# An antibody Fv against a Mesorhizobium LuxR-type domain

The binder covered a largely helical surface of the HTH luxR-type domain-containing protein from an unclassified Mesorhizobium, where charged side chains lie among hydrophobic ones. Nothing was tested at the bench: all structures and effects on binding were computed.

Target sequence: MLFAQSTIFGANGCGAETMERPPIEEIPNLSTRERECILWTARGKSSWEMGKILNISENTVNFHMKNVMRKLGAGSRTVAAIKAVSFGILELEEVVTATELSSGDD

Starting binder: VH: QVQLQQSGPELEKPGASVKISCKASGYTFKYAVFNWVKQSHGKSLEWIGLIEAQDDDTSYNQKFRGKATLTVDKSSSTAYMDLLSLTSEDSAVYFCARSRTPTDHFRYWGSGTPVTVSS VL: DIELTQSPAIMSASPGEKVTMTCSASSSVFLIHWYQQKSGTSPKRWIYDTSNLSSGVPGRFSGSGSGNSYSLTISSVEAEDDATYYCQQSKSGSYTFGSGTKVEIK

Numbering runs sequentially along each chain, and binder residues are marked heavy or light. Initially, heavy CDR-H1 and CDR-H2 gathered around target R35, CDR-H3 lay across target T32, E36, L39 and E94, and the light chain covered target W40 and I53. Each design was made from, and compared with, the best so far, called the reference.

1. Heavy E52D with heavy R100L seemed to help greatly in the model. Heavy D52 kept the salt bridge to target R35, although heavy Q54 lost its hydrogen bond there. Heavy L100 still packed against target L39 and E94, giving up the arginine's salt bridge to E94 but removing a positive charge near target R43. Relief of that repulsion may have contributed, though neither change was tested alone. Both were carried forward.

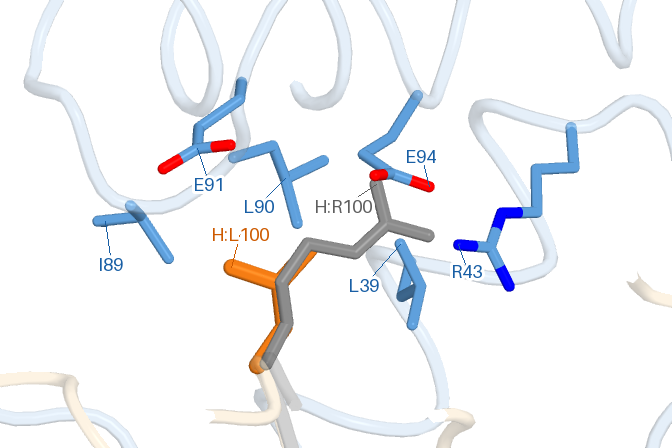
Heavy R100L near target L39, R43 and E94, with the old side chain gray, the new one orange and target residues blue. Dashes in these pictures mark polar contacts in a single prediction; some don't hold up in repeat predictions, and the text doesn't count them.

2. In this binder, heavy L100G was predicted to reduce binding sharply. The leucine had rested against target L39 and E94; with glycine, no reliable pose emerged. Removing the side chain altogether may have left CDR-H3 too flexible.

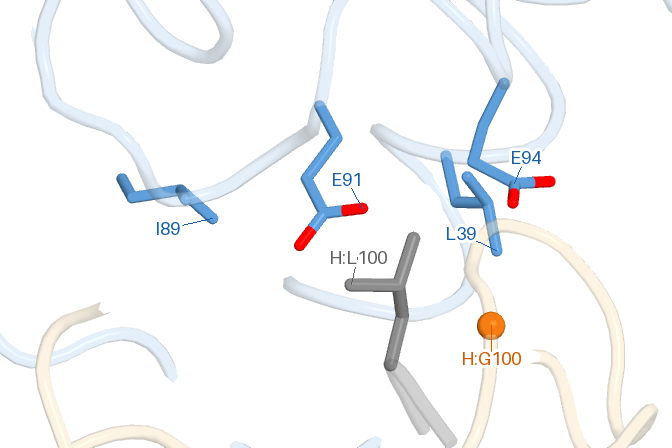
Heavy L100G laid onto the earlier pose, beside target L39, I89 and E94.

3. Modeling suggested that, with heavy Y31V and light L53I, the binder retained about the same affinity. Heavy Y31 had packed against target I27 and I89, whereas valine only grazed target R35. Light position 53 made no consistent contact either way. The tyrosine's packing appeared dispensable here, and the reference stood.

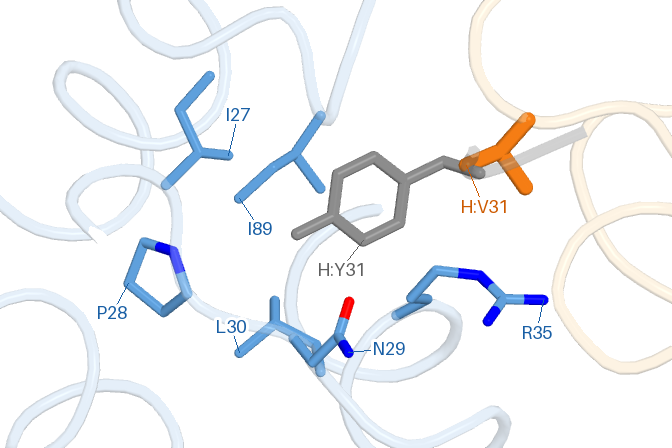
Heavy Y31V near target I27, R35 and I89.

4. In the heavy V33I, heavy R107S design, predicted recognition was poorer than in the reference. Heavy position 33 stayed at the fringe of target R35, but serine hardly reached target E94, where heavy R107 had lain against both E93 and E94. Losing a long, positive side chain beside these glutamates is the likelier cause, though it was not isolated.

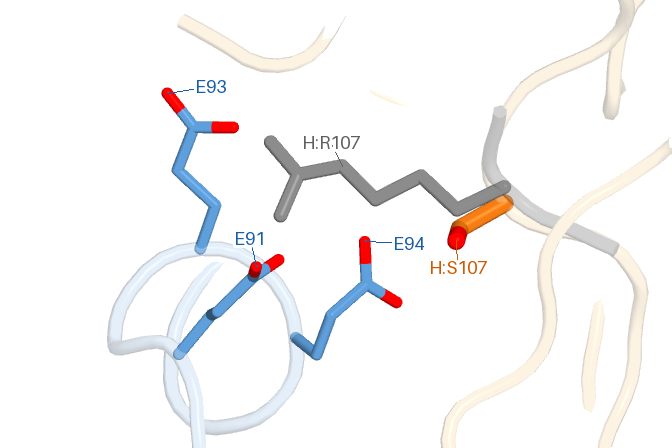
Heavy R107S beside target E91, E93 and E94.

5. Heavy Y31H seemed to make little difference to modeled binding. Histidine only brushed target R35 and I89, giving up the tyrosine's packing on I27 and I89, while heavy Q54 regained its hydrogen bond to R35. Again the position tolerated a smaller residue, and the reference stood.

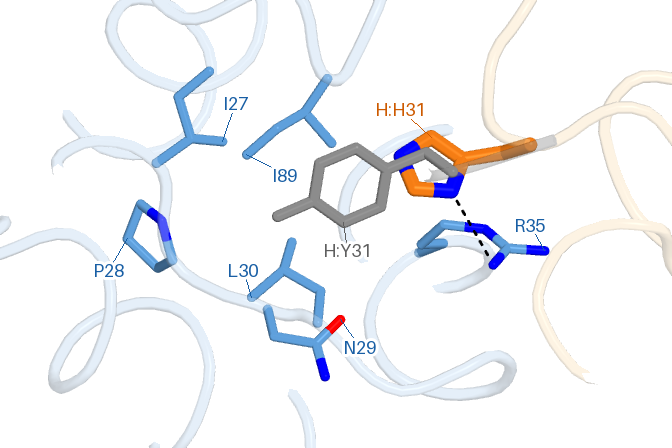
Heavy Y31H near target I27, R35 and I89.

6. Light Y48A with light D49N did not appreciably alter predicted binding. Light Y48, a framework residue, had only skimmed target T97 and A98, and alanine made no lasting contact. Light N49 still packed on target W40 but lost the salt bridge to R43, which thus appeared inessential. Neither change was kept.

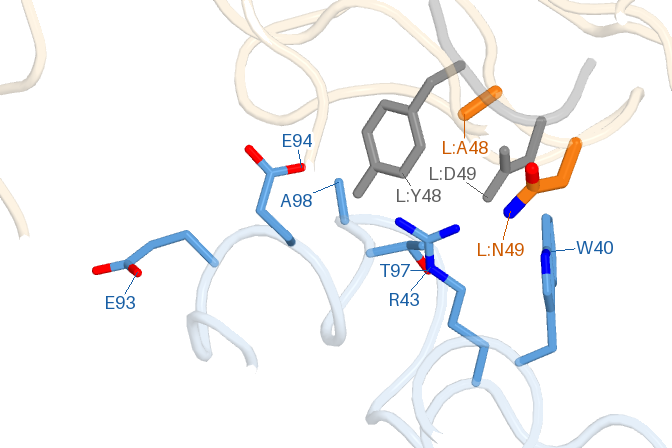
Light Y48A and D49N near target W40, R43, T97 and A98.

7. Modeling suggested that the binder held its affinity after heavy Y27A. The tyrosine had packed against target R21, while alanine barely reached target E91. That contact apparently contributed little, and the reference was unchanged.

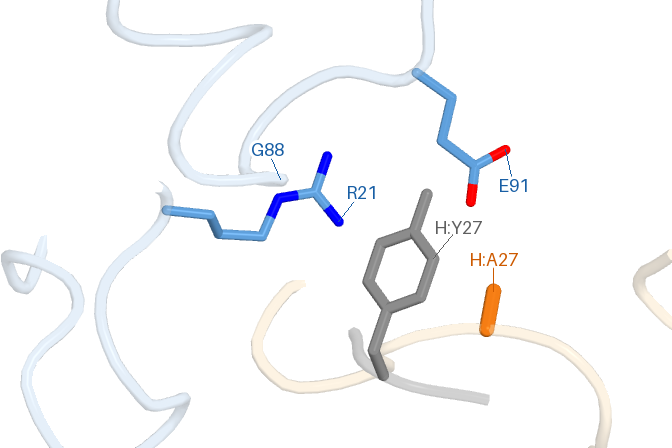
Heavy Y27A with target R21, G88 and E91.

8. In the heavy T101F design, predicted recognition was far poorer than in the reference. Threonine had fitted against target R35 and E36, and with phenylalanine the model could not place the binder convincingly. The ring was probably too bulky for a position so close to the helix.

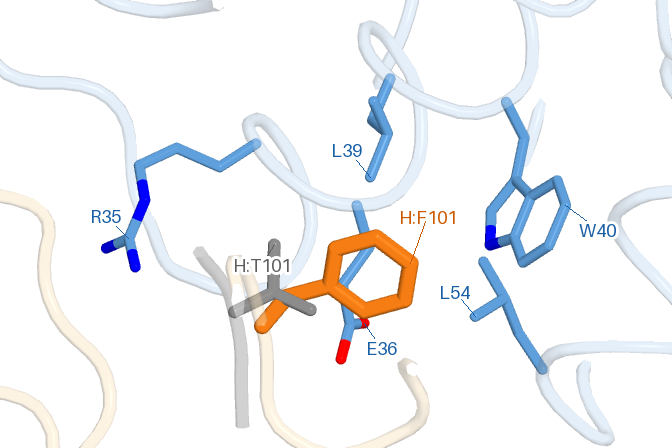
Heavy T101F against target R35, E36 and L39.

9. Heavy T101V with heavy T103S seemed to help modeled binding. Valine, shaped like threonine but nonpolar, kept the packing on target R35 and E36 and added L39. Heavy S103 retained the hydrogen bond to target E36 and gained a backbone hydrogen bond to it, along with a bond to W40. Heavy P102 also settled against E36. The loop seemed to fit more closely, though the credit cannot be divided. Both changes entered the reference.

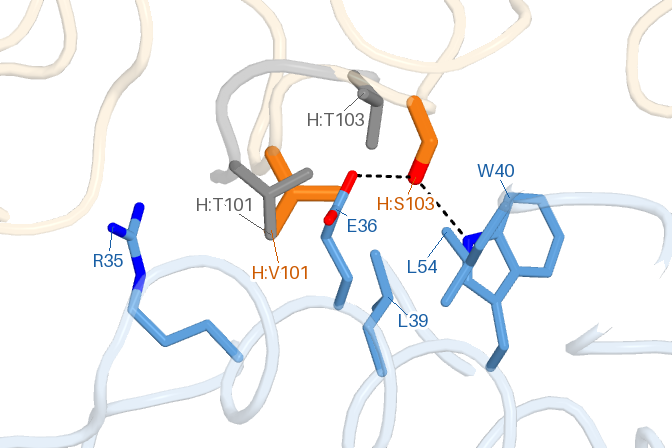
Heavy T101V and T103S along target R35, E36, L39 and W40.

10. In this binder, light D49N with light N52H reduced predicted binding. These positions still packed on target W40 and T97, respectively. Elsewhere, heavy R107 lost its hydrogen bond to the backbone of target E93, while heavy R98 and light R45 gained salt bridges to target E91 and E94. The contacts do not readily explain the loss.

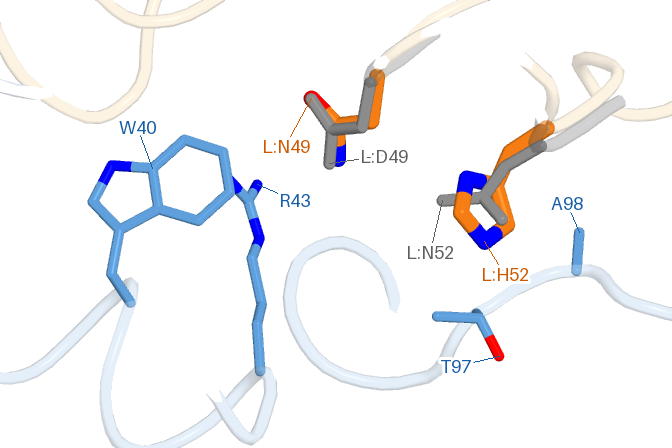
Light D49N and N52H near target W40, R43 and T97.

11. Modeling suggested that affinity was essentially unchanged by light S55A. Serine and alanine alike made only glancing contact with target A98, so the hydroxyl probably had little to do. The reference stood.

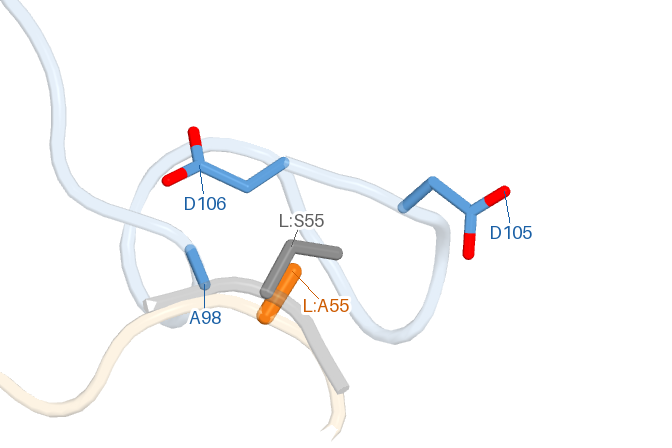
Light S55A near target A98.

12. In the heavy L100A design, predicted recognition was better than in the reference. Alanine still packed on target E94, but the packing on L39 and a backbone hydrogen bond to R35 were lost, as were heavy K30's bond to target N29 and light N52's contact with T97. These losses do not explain a gain. Perhaps, with heavy V101 now covering L39, a methyl group sufficed while restraining the backbone as glycine could not. The change was carried forward.

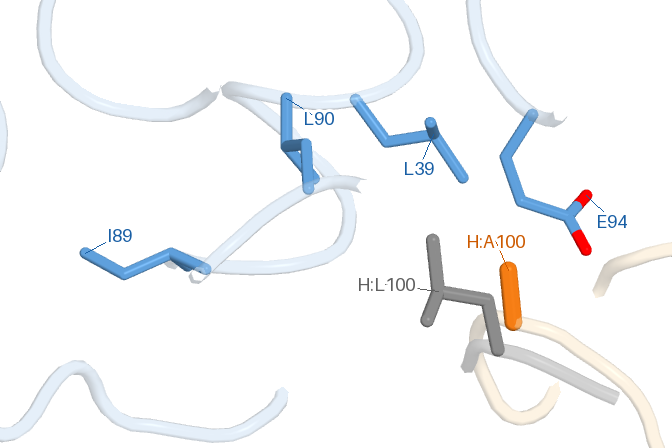
Heavy L100A beside target L39, I89 and E94.

13. Heavy F29Y with light S92A seemed to do little in the model. Heavy Y29 just reached target G88 and E91, where phenylalanine had made no stable contact. Light A92 lost the serine's hydrogen bond to target R33 and only brushed I53, L54 and N55. That bond appeared expendable, and neither change was kept.

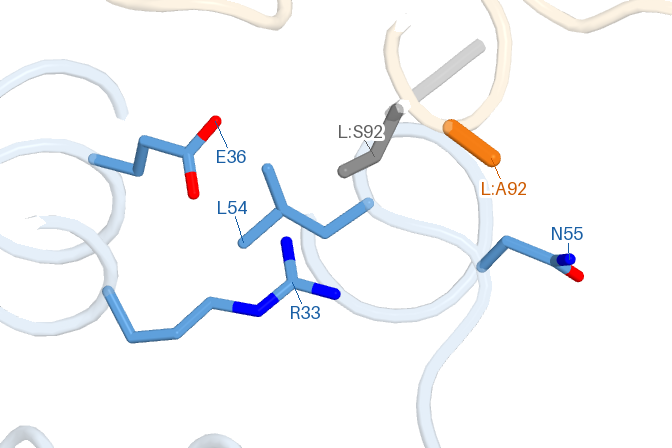
Light S92A near target R33, L54 and N55.

14. In this binder, light K91H left predicted binding about level. Histidine preserved the packing on target N55 and added a hydrogen bond to the backbone of K52. The new bond brought no evident advantage, so the reference stood.

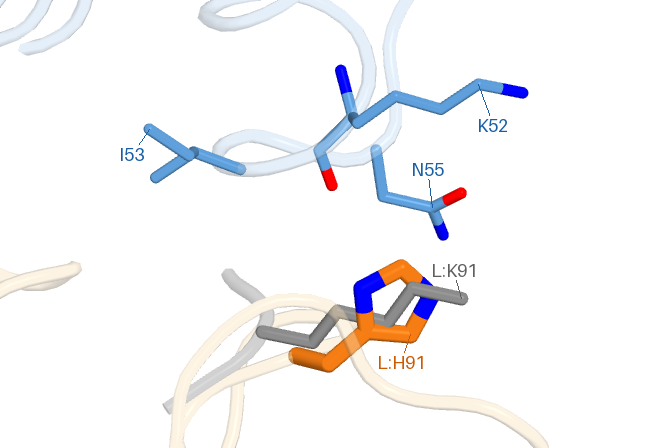
Light K91H beside target K52, I53 and N55.

15. Modeling suggested that the binder lost affinity with heavy D104Q. The aspartate had formed a salt bridge with target R43, despite lying near the like-charged E94. Glutamine packed on target L39 and hydrogen-bonded to E94, while light D49 took up a bridge to R43. These gains apparently did not make up for a short acidic side chain at this position.

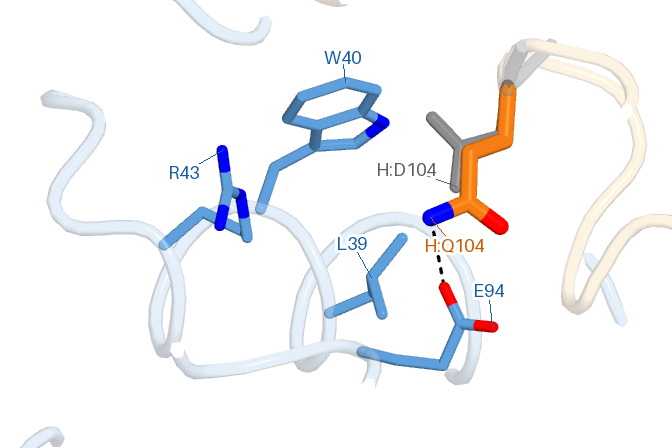
Heavy D104Q among target L39, R43 and E94.

16. In the light L31Q design, predicted recognition was far poorer than in the reference. Leucine had packed against target W40 and I53; glutamine merely grazed N55. The pose shifted, and light F30 lost its contact with target W48. A polar amide was probably a poor match for this hydrophobic patch.

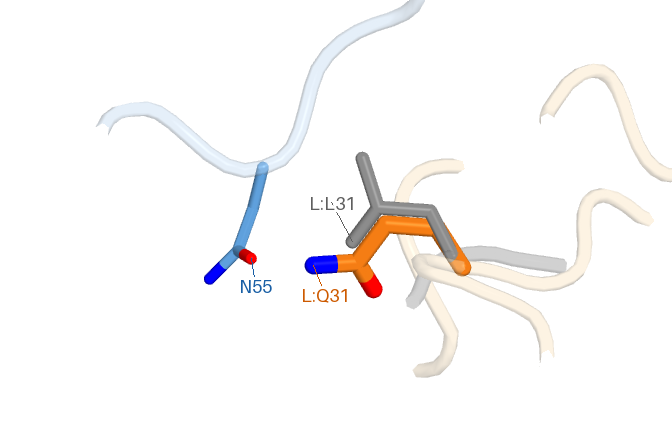
Light L31Q near target N55, with the old binder laid onto the new pose.

17. Heavy Y27G with heavy Y31N seemed to hurt modeled binding badly. Heavy Y27 had packed on target E91, and heavy Y31 on R35, G88 and I89, with a backbone hydrogen bond to R35. Glycine held no contact, asparagine only skimmed target N67 and R70, and light F30 left W48. Each tyrosine had been replaceable in an earlier reference, so the double loss, glycine's flexibility or a greater reliance on these rings by this stage could be responsible.

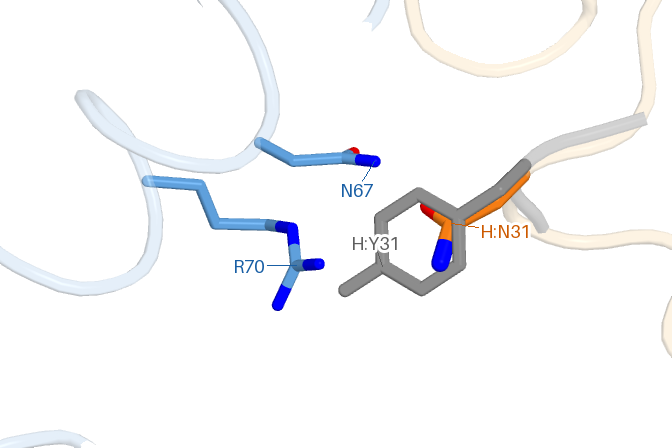
Heavy Y31N near target N67 and R70, with the old binder laid onto the new pose.

The best overall was design 12, predicted to bind far better than the start, with a confidently modeled interface. It carried heavy E52D, R100A, T101V and T103S, and the original light chain.

Final binder: VH: QVQLQQSGPELEKPGASVKISCKASGYTFKYAVFNWVKQSHGKSLEWIGLIDAQDDDTSYNQKFRGKATLTVDKSSSTAYMDLLSLTSEDSAVYFCARSAVPSDHFRYWGSGTPVTVSS VL: DIELTQSPAIMSASPGEKVTMTCSASSSVFLIHWYQQKSGTSPKRWIYDTSNLSSGVPGRFSGSGSGNSYSLTISSVEAEDDATYYCQQSKSGSYTFGSGTKVEIK

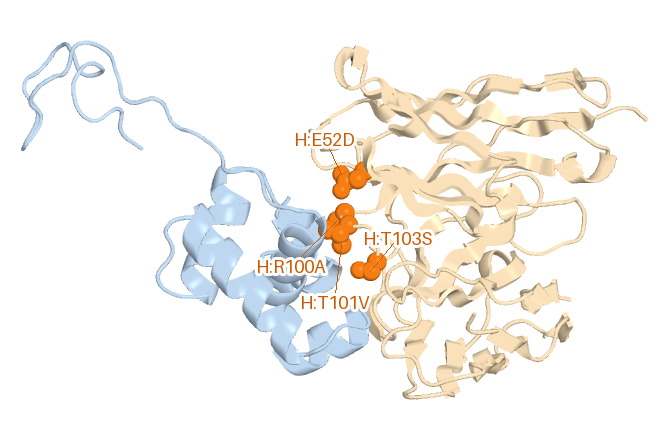
The final complex, with the target pale blue, the binder pale orange and side chains that differ from the start as orange spheres.

For this target, the predictions favored a CDR-H3 of compact side chains fitted against the helix bearing R35, E36 and L39: alanine at heavy 100, valine at heavy 101 and serine at heavy 103, hydrogen-bonded to E36. Around it they favored complementary charges, with heavy D52 facing target R35, heavy D104 facing R43 and heavy R107 beside E93 and E94. The light chain's main contribution was hydrophobic, with light L31 on target W40 and I53 and light F30 alongside.

They argued against glycine at heavy 100, a bulky ring at heavy 101, glutamine in place of heavy D104 or light L31, and stripping both CDR-H1 tyrosines together. Peripheral positions such as light 53, 55, 91 and 92 tolerated the changes tried, and an added hydrogen bond or salt bridge did not by itself mean better predicted binding.